Sequence changes in a nanobody directed at a DUF6455 domain protein

The surface covered by the nanobody (VHH) lay on a DUF6455 domain-containing protein from Roseobacteraceae. It comprised helical segments and adjoining loops, and mixed charged with nonpolar side chains. All structures and all effects on binding were computed, and none was measured.

Target sequence: MKDIVTGRPPMLGPETDHYWLVQRMAKATGVDLVRAWDAGMLSSEDWAGVVTRCRGCTWTEGCGRWLDAAEGEPRGLPTPCVNRERLQRIKDALDPEAGEQTS

Starting nanobody sequence: QVQLQESGGGLVQPGGSLRLSCAASGSISSGNSMGWYRQTPGNQRELVATIYSRGLPRYADSLKGRFTISRENAENTVYLQMNSLKPEDTAIYYCKYRSLADTGPIVSYWGQGTQVTVSS

Backbone model:
């Protein structure tokens, strides 16, 4: 939301809050971030980008409620998550049989 | 546009060892994984082992300790060292290459398969 007086773009959300939201989202959806890092599928720059994108998210309160409701087995990534495509690709890259397309 | 050349299969006695090789050529992506699957008649292919371009290995739980996967990135070649072979390891072993490019779908390529037979 822009400041009416200055016209500035919306401020990014707090880094610490969004760092934990990304961690919670990965856990709730079965995206193993540690293994992604070890496999070379998540560089320091990639990680910073994921957190920054989350900080710009307009669905933060909905995300928190979704995560609070998460239980048991990992669930599919929610459509409103701004990191949905990146996290899904990481999950697919770590699953040797997921996300395949034949030539 | 990746071609896979497998070698190293054959007949071996129980308790023996074999080393499978698979060389990938063509449009090799910097992010990739290579691995081995096996198949017996009437069954789906099952994962044996996979290894990412950064060298992180993954094994099927049932095969832990007997099989070792390794790779030589300079030659885009993956190896499967199979020790203490048992008759139930008899199968066609397939090499698989997965292109893990930053964008787009993950694309997989399969080798032709190499027969491993463990029999007295």

Residues were numbered sequentially along each chain, without an antibody numbering scheme. A script chose the changes, applying them to the best design so far, termed the baseline. Changed positions always refer to the binder. Initially, CDR2 lay against target W37 to G40 and L94, while CDR3 ran along target R89 to S103.

The first design changed S to R at position 108, in CDR3, and the predicted effect on binding was unfavorable. The serine had hydrogen bonded to target E100 and paired its backbone with target Q101. Although arginine could in principle complement glutamate, the model found no reliable binding pose, and the starting sequence remained the baseline.

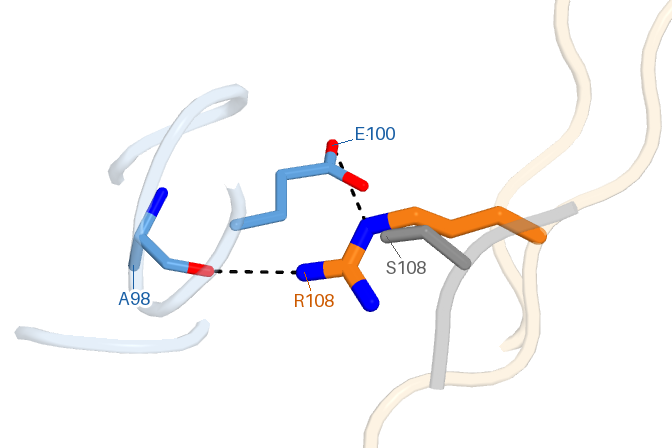
S to R at position 108 near target A98 and E100, with the old side chain in gray, the new one in orange and target residues in blue. Throughout, dashed lines are the polar contacts of just the one model drawn; the text follows the consensus of the predictions, so the two can differ.

Changing P to V at position 105 reduced predicted target engagement. This CDR3 proline had rested against target Q101, and with valine the binder could not be placed with confidence. The proline ring restricts the backbone and may have helped shape the loop. The change was dropped.

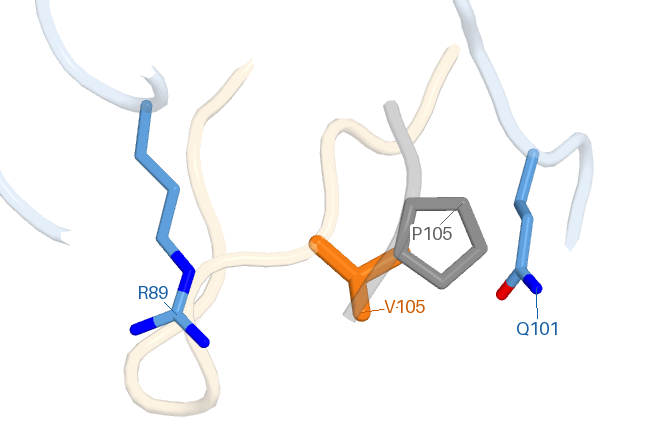
P to V at position 105, with target R89 and Q101.

The design with Y to M at position 109 was predicted to bind more weakly and was not kept. The tyrosine, at the end of CDR3, had lain against target S103. Flexible methionine lacks its broad ring, but without a dependable pose the cause remained uncertain.

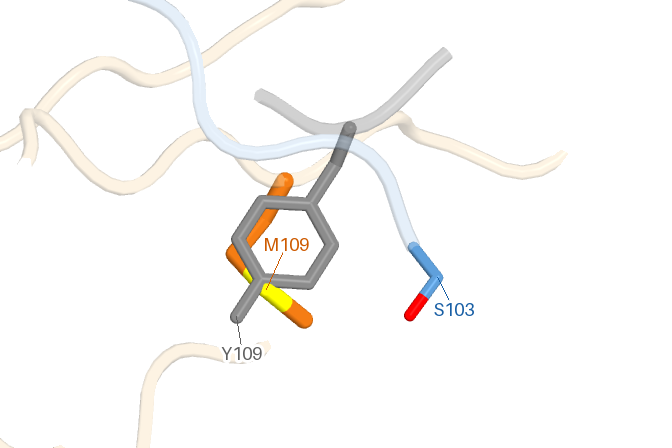
Y to M at position 109, with target S103.

Four simultaneous changes, Y to I at position 52, L to A at position 56, L to V at position 100 and G to R at position 104, decreased predicted affinity. Binder Y52 had contacted target A39 and L94 and hydrogen bonded to the backbone of A93 and L94. Binder L56 had covered target D38 and A39, binder L100 had covered target M41 and A93, and binder G104 had made a backbone hydrogen bond to target R89. Shrinking three packing side chains may have cost too much contact, but no clear pose emerged and no single change could be blamed. All four were discarded.

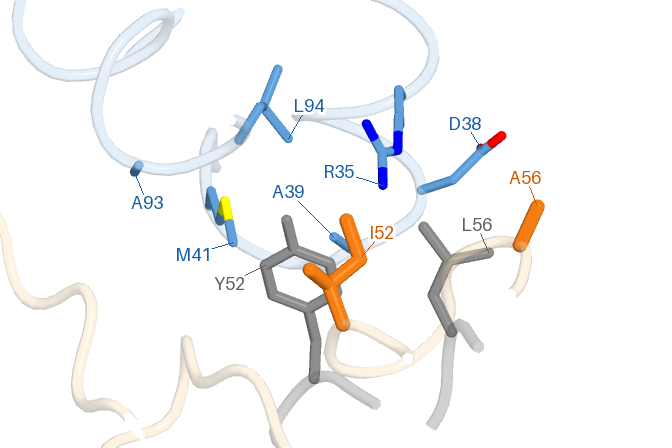
Y to I at position 52 and L to A at position 56, with target D38, A39, A93 and L94.

With G to V at position 31 and R to I at position 58 in place, predicted binding was stronger, and this design became the baseline. In CDR2, R58 had bonded to the backbone of target L94 but sat close to the like-charged target R35. Isoleucine removed that charge and packed against target P96, as binder T50 now did too. In CDR1, the new valine grazed target A39 to M41, where glycine had made no lasting contact. Relief of repulsion and added nonpolar contact were plausible causes, although the two changes were not separated.

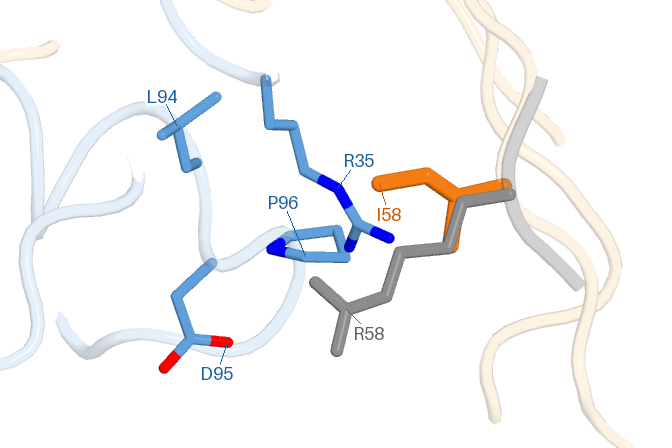
R to I at position 58, with target R35, L94 and P96.

The next design combined L to I at position 100, D to L at position 102 and G to R at position 104, with a favorable predicted effect. Binder D102 had been near another acid, target D46. Leucine instead packed against target D46, R86 and I90 and made a backbone hydrogen bond to R89. Binder I100 stayed on target M41 and A93, and binder R104 retained the backbone bond to target R89. The contacts suggested position 102 as the main contributor without proving it. All three changes entered the baseline.

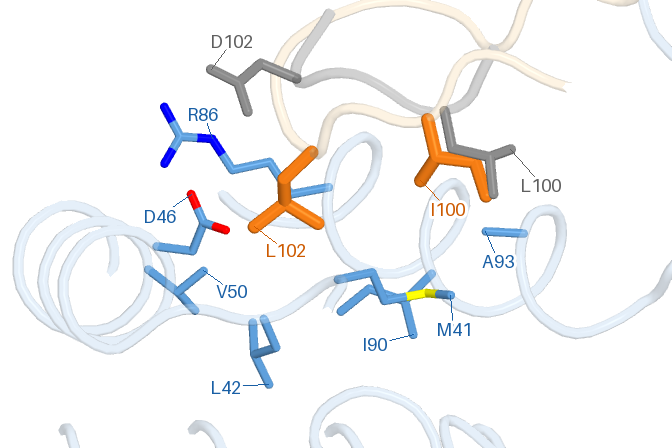
D to L at position 102 and L to I at position 100, with target M41, D46, R86, I90 and A93.

Changing V to A at position 31 and L to D at position 102 sharply reduced predicted engagement, and both were rejected. The valine had by then settled against target M41, and the leucine against target D46, R86 and I90. No reliable pose remained. A shorter side chain at 31 and the return of an acid near target D46 could both have contributed.

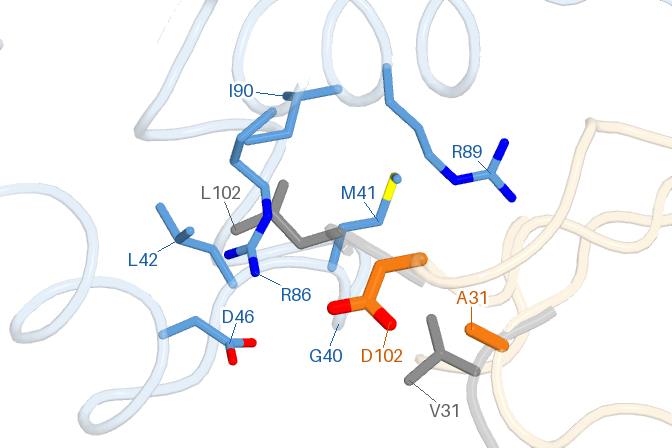
L to D at position 102 and V to A at position 31, with target M41, D46, R86 and I90.

The design with T to S at position 103 was predicted to bind about as well as the baseline, which was retained. Both residues only brushed target R86 and R89, suggesting that the threonine methyl group contributed little.

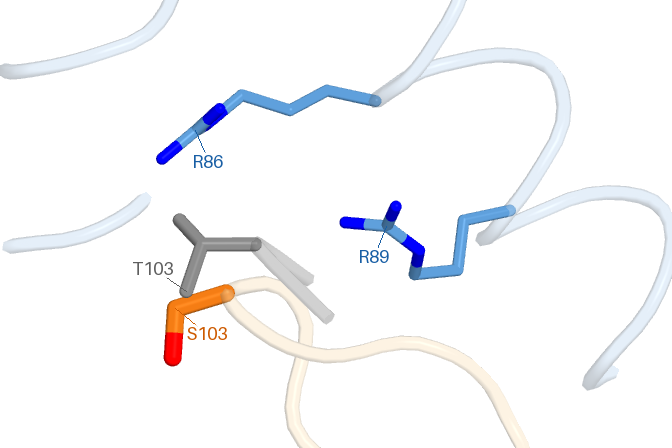
T to S at position 103, with target R86 and R89.

Together, I to M at position 58 and L to Y at position 102 greatly decreased predicted affinity. Methionine still lay on target P96. Tyrosine kept the leucine's contacts, reached target L42 and added a hydrogen bond to the backbone of target D46. Elsewhere, binder Y52 lost its packing on target A93, and binder I106 lost its packing on target R89. The larger ring may have disturbed the fit, but the contacts did not account for so large a decline. Neither change was kept.

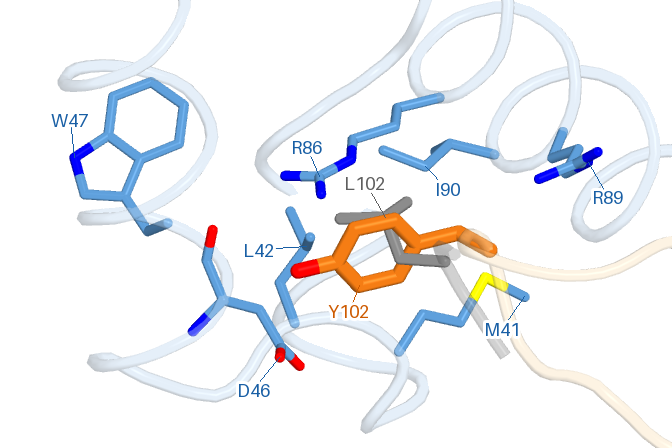
L to Y at position 102, with target L42, D46, R86 and I90.

With L to V at position 102 alone, predicted binding was about the same. Valine preserved the packing on target D46, R86 and I90 and the backbone bond to R89, so a smaller aliphatic side chain appeared sufficient. Leucine stayed in the baseline.

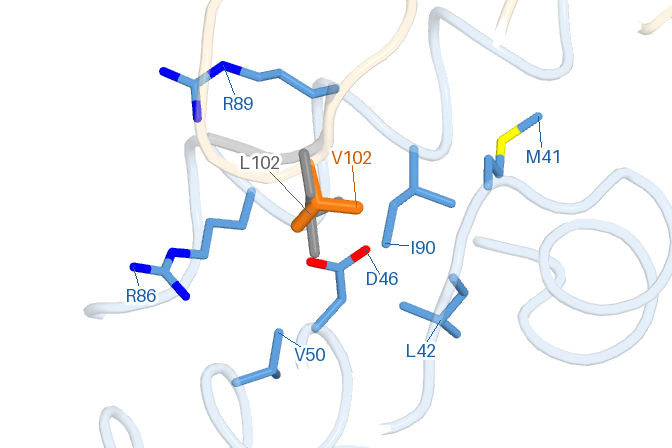
L to V at position 102, with target D46, R86, R89 and I90.

A design carrying Y to L at position 52, R to I at position 98, L to D at position 102 and R to Q at position 104 had a strongly unfavorable predicted effect and was discarded. Binder Y52 had bridged target A39, M41, A93 and L94. Binder R98 had hydrogen bonded to the backbone of target D92, A93 and D95 and formed a salt bridge with target E100, neither of which an isoleucine side chain can do. The design also lost the leucine that lay on target I90 and altered a residue bonded to target R89. The model gave no trustworthy pose, and the individual costs were unresolved.

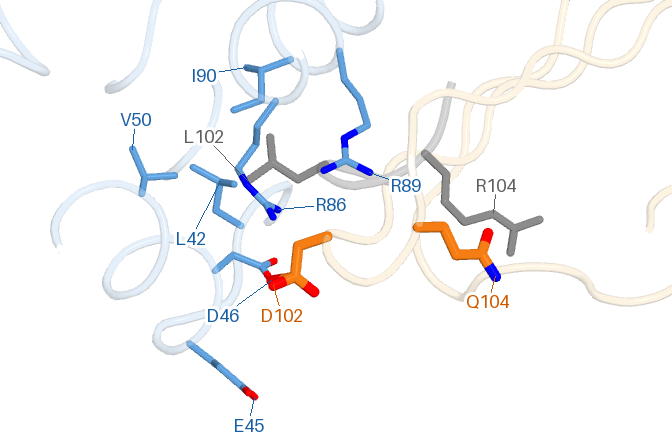
L to D at position 102 and R to Q at position 104, with target D46, R86, R89 and I90.

Pairing L to D at position 102 with I to T at position 106 left predicted engagement far below the baseline, and neither was adopted. Binder I106 had lain across target R89, D92, A93 and E100. Both changes replaced nonpolar packing residues with polar ones, and the pose became uncertain. Aspartate at 102 had supported a pose in the starting design, so it seemed a liability more than an absolute barrier.

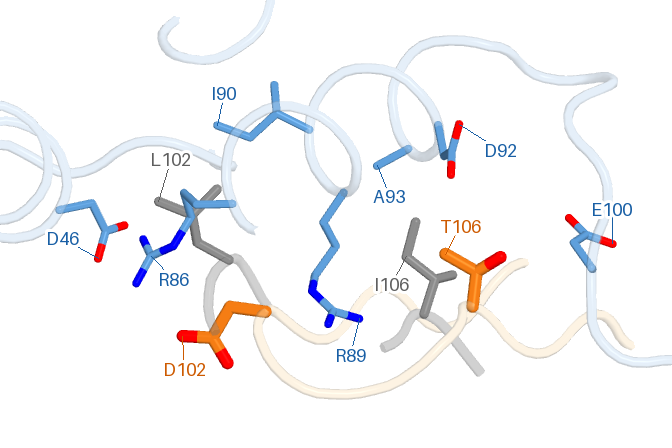
L to D at position 102 and I to T at position 106, with target D46, I90, D92 and A93.

The design with L to Y at position 102 and R to G at position 104 was predicted to bind much more weakly and was set aside. Both positions kept their backbone bonds to target R89, but tyrosine packed only against target D46 and R86, missing I90. Binder I58 also lost contact with target P96. This second decline with tyrosine suggested a poor fit for the ring, although it was never tested alone.

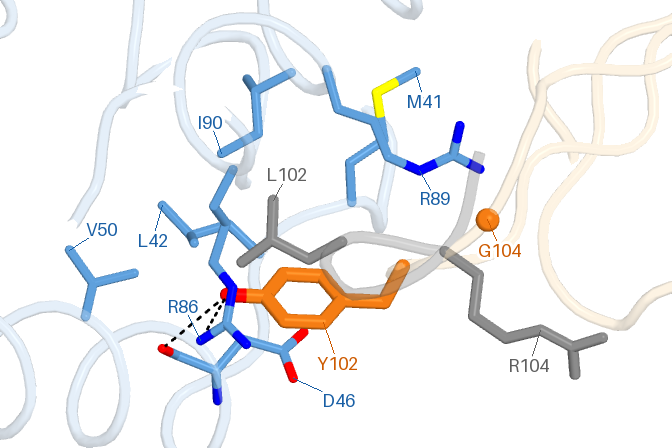
L to Y at position 102 and R to G at position 104, with target D46, R86, R89 and I90.

Introducing S to I at position 53, P to T at position 57, I to V at position 58 and S to R at position 108 increased predicted affinity, giving a new baseline. Binder I53 lightly touched target A39 and G40, which serine had not steadily reached. Position 57 stayed clear of the target, and binder V58 remained on target P96. Binder R108 exchanged the serine's bonds to target E100 and S103 for one to the backbone of target A98, while binder R98 lost its salt bridge to target E100. Arginine at 108 had been unfavorable alone in the starting sequence, so either its effect depended on context or the other changes outweighed it.

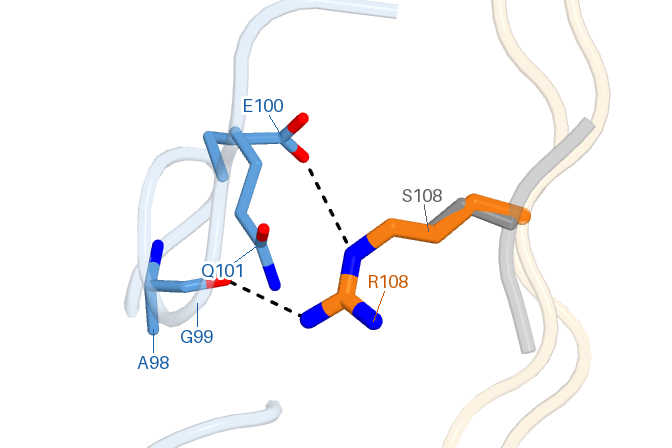
S to R at position 108, with target A98, G99, E100 and Q101.

With T to E at position 103, predicted binding was comparable to the baseline, and the change was not carried forward. Glutamate turned a marginal contact into packing and a salt bridge with target R86, while binder Y52 lost contact with target M41. That loss, or the cost of stripping water from the charges, may have offset the new pairing.

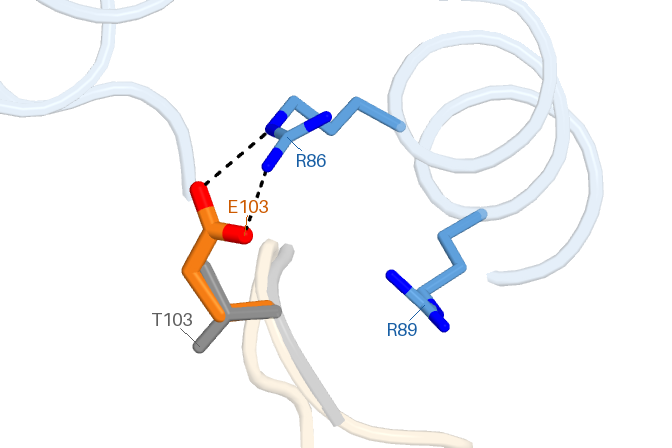
T to E at position 103, with target R86 and R89.

Changing V to K at position 31 had a favorable predicted effect and was adopted. Valine had packed against target G40 and M41. Lysine kept the M41 contact and reached target D46 to form a salt bridge, while binder I53 settled onto target G40 and M41 and binder R54 gained a backbone bond to target A39. The gain belonged to this single change, probably because lysine offered both a nonpolar stem and a complementary charge.

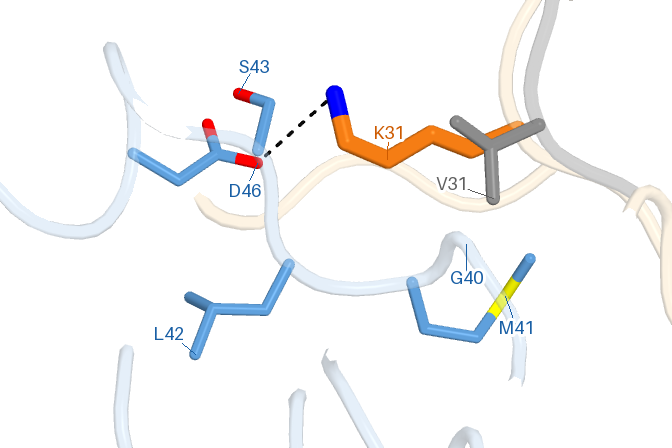
V to K at position 31, with target G40, M41 and D46.

Combining R to G at position 54 with I to F at position 106 greatly reduced predicted engagement. Binder R54 had covered target D38 to G40 and bonded to the backbone of W37 and A39, whereas glycine made no lasting contact. Isoleucine had rested on target D92, but phenylalanine only grazed target V34 in a shifted pose. Framework residues Y37 and L47 also lost their hold on the target loop at P96 and E97. Either the missing arginine or the added bulk could have displaced the binder, and both changes were rejected.

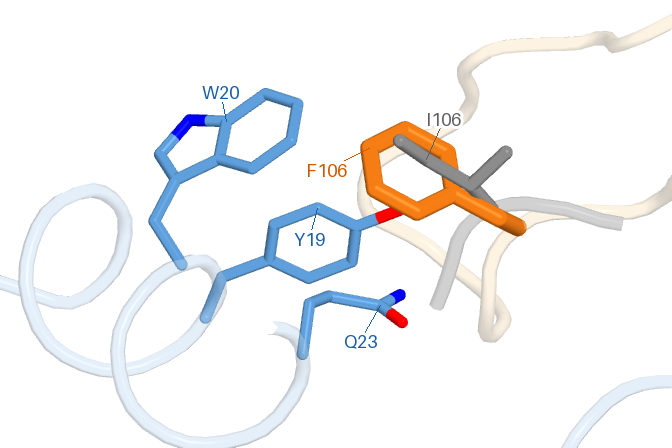
I to F at position 106, with the old binder overlaid on the new pose and target Y19, W20 and Q23 drawn.

The best design overall was the one that introduced K at position 31. It also carried I53, T57, V58, I100, L102, R104 and R108, had a confidently modelled interface, and was predicted to bind far better than the starting nanobody.

Final sequence: QVQLQESGGGLVQPGGSLRLSCAASGSISSKNSMGWYRQTPGNQRELVATIYIRGLTVYADSLKGRFTISRENAENTVYLQMNSLKPEDTAIYYCKYRSIALTRPIVRYWGQGTQVTVSS

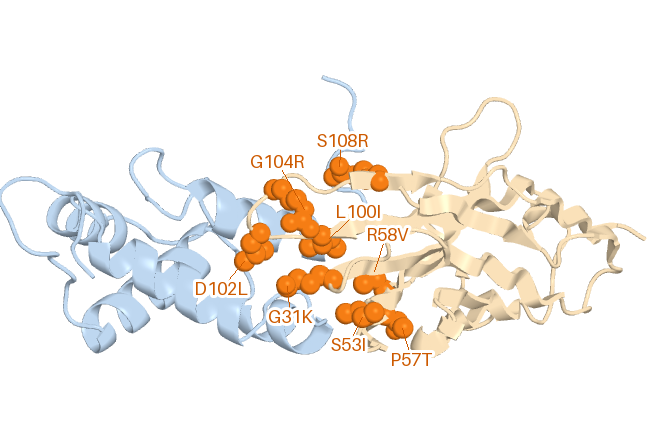
The final complex, with the target in pale blue, the binder in pale orange and side chains that differ from the start as orange spheres.

The predictions favored a binder that combined aliphatic packing with hydrogen bonds to the target backbone. They favored leucine or valine at position 102, against target I90, and isoleucine or valine at position 58, against target P96. Target M41 was covered by binder I53, I100 and K31, with the lysine also pairing with target D46. Binder Y52, R54 and R98 supplied bonds to the target backbone, and binder I106 packed on target D92. Replacing any of these four accompanied weaker predicted binding, though always alongside other changes. Framework Y37 and L47 held the loop around target P96, and binder K96 and R108 paired with target E100.

The predictions argued against like charges facing target R35 or D46, tyrosine at position 102, and, in the starting sequence, valine for P105 or methionine for Y109. Position 103 tolerated serine and glutamate without benefit, indicating that an added salt bridge did not by itself ensure stronger predicted binding.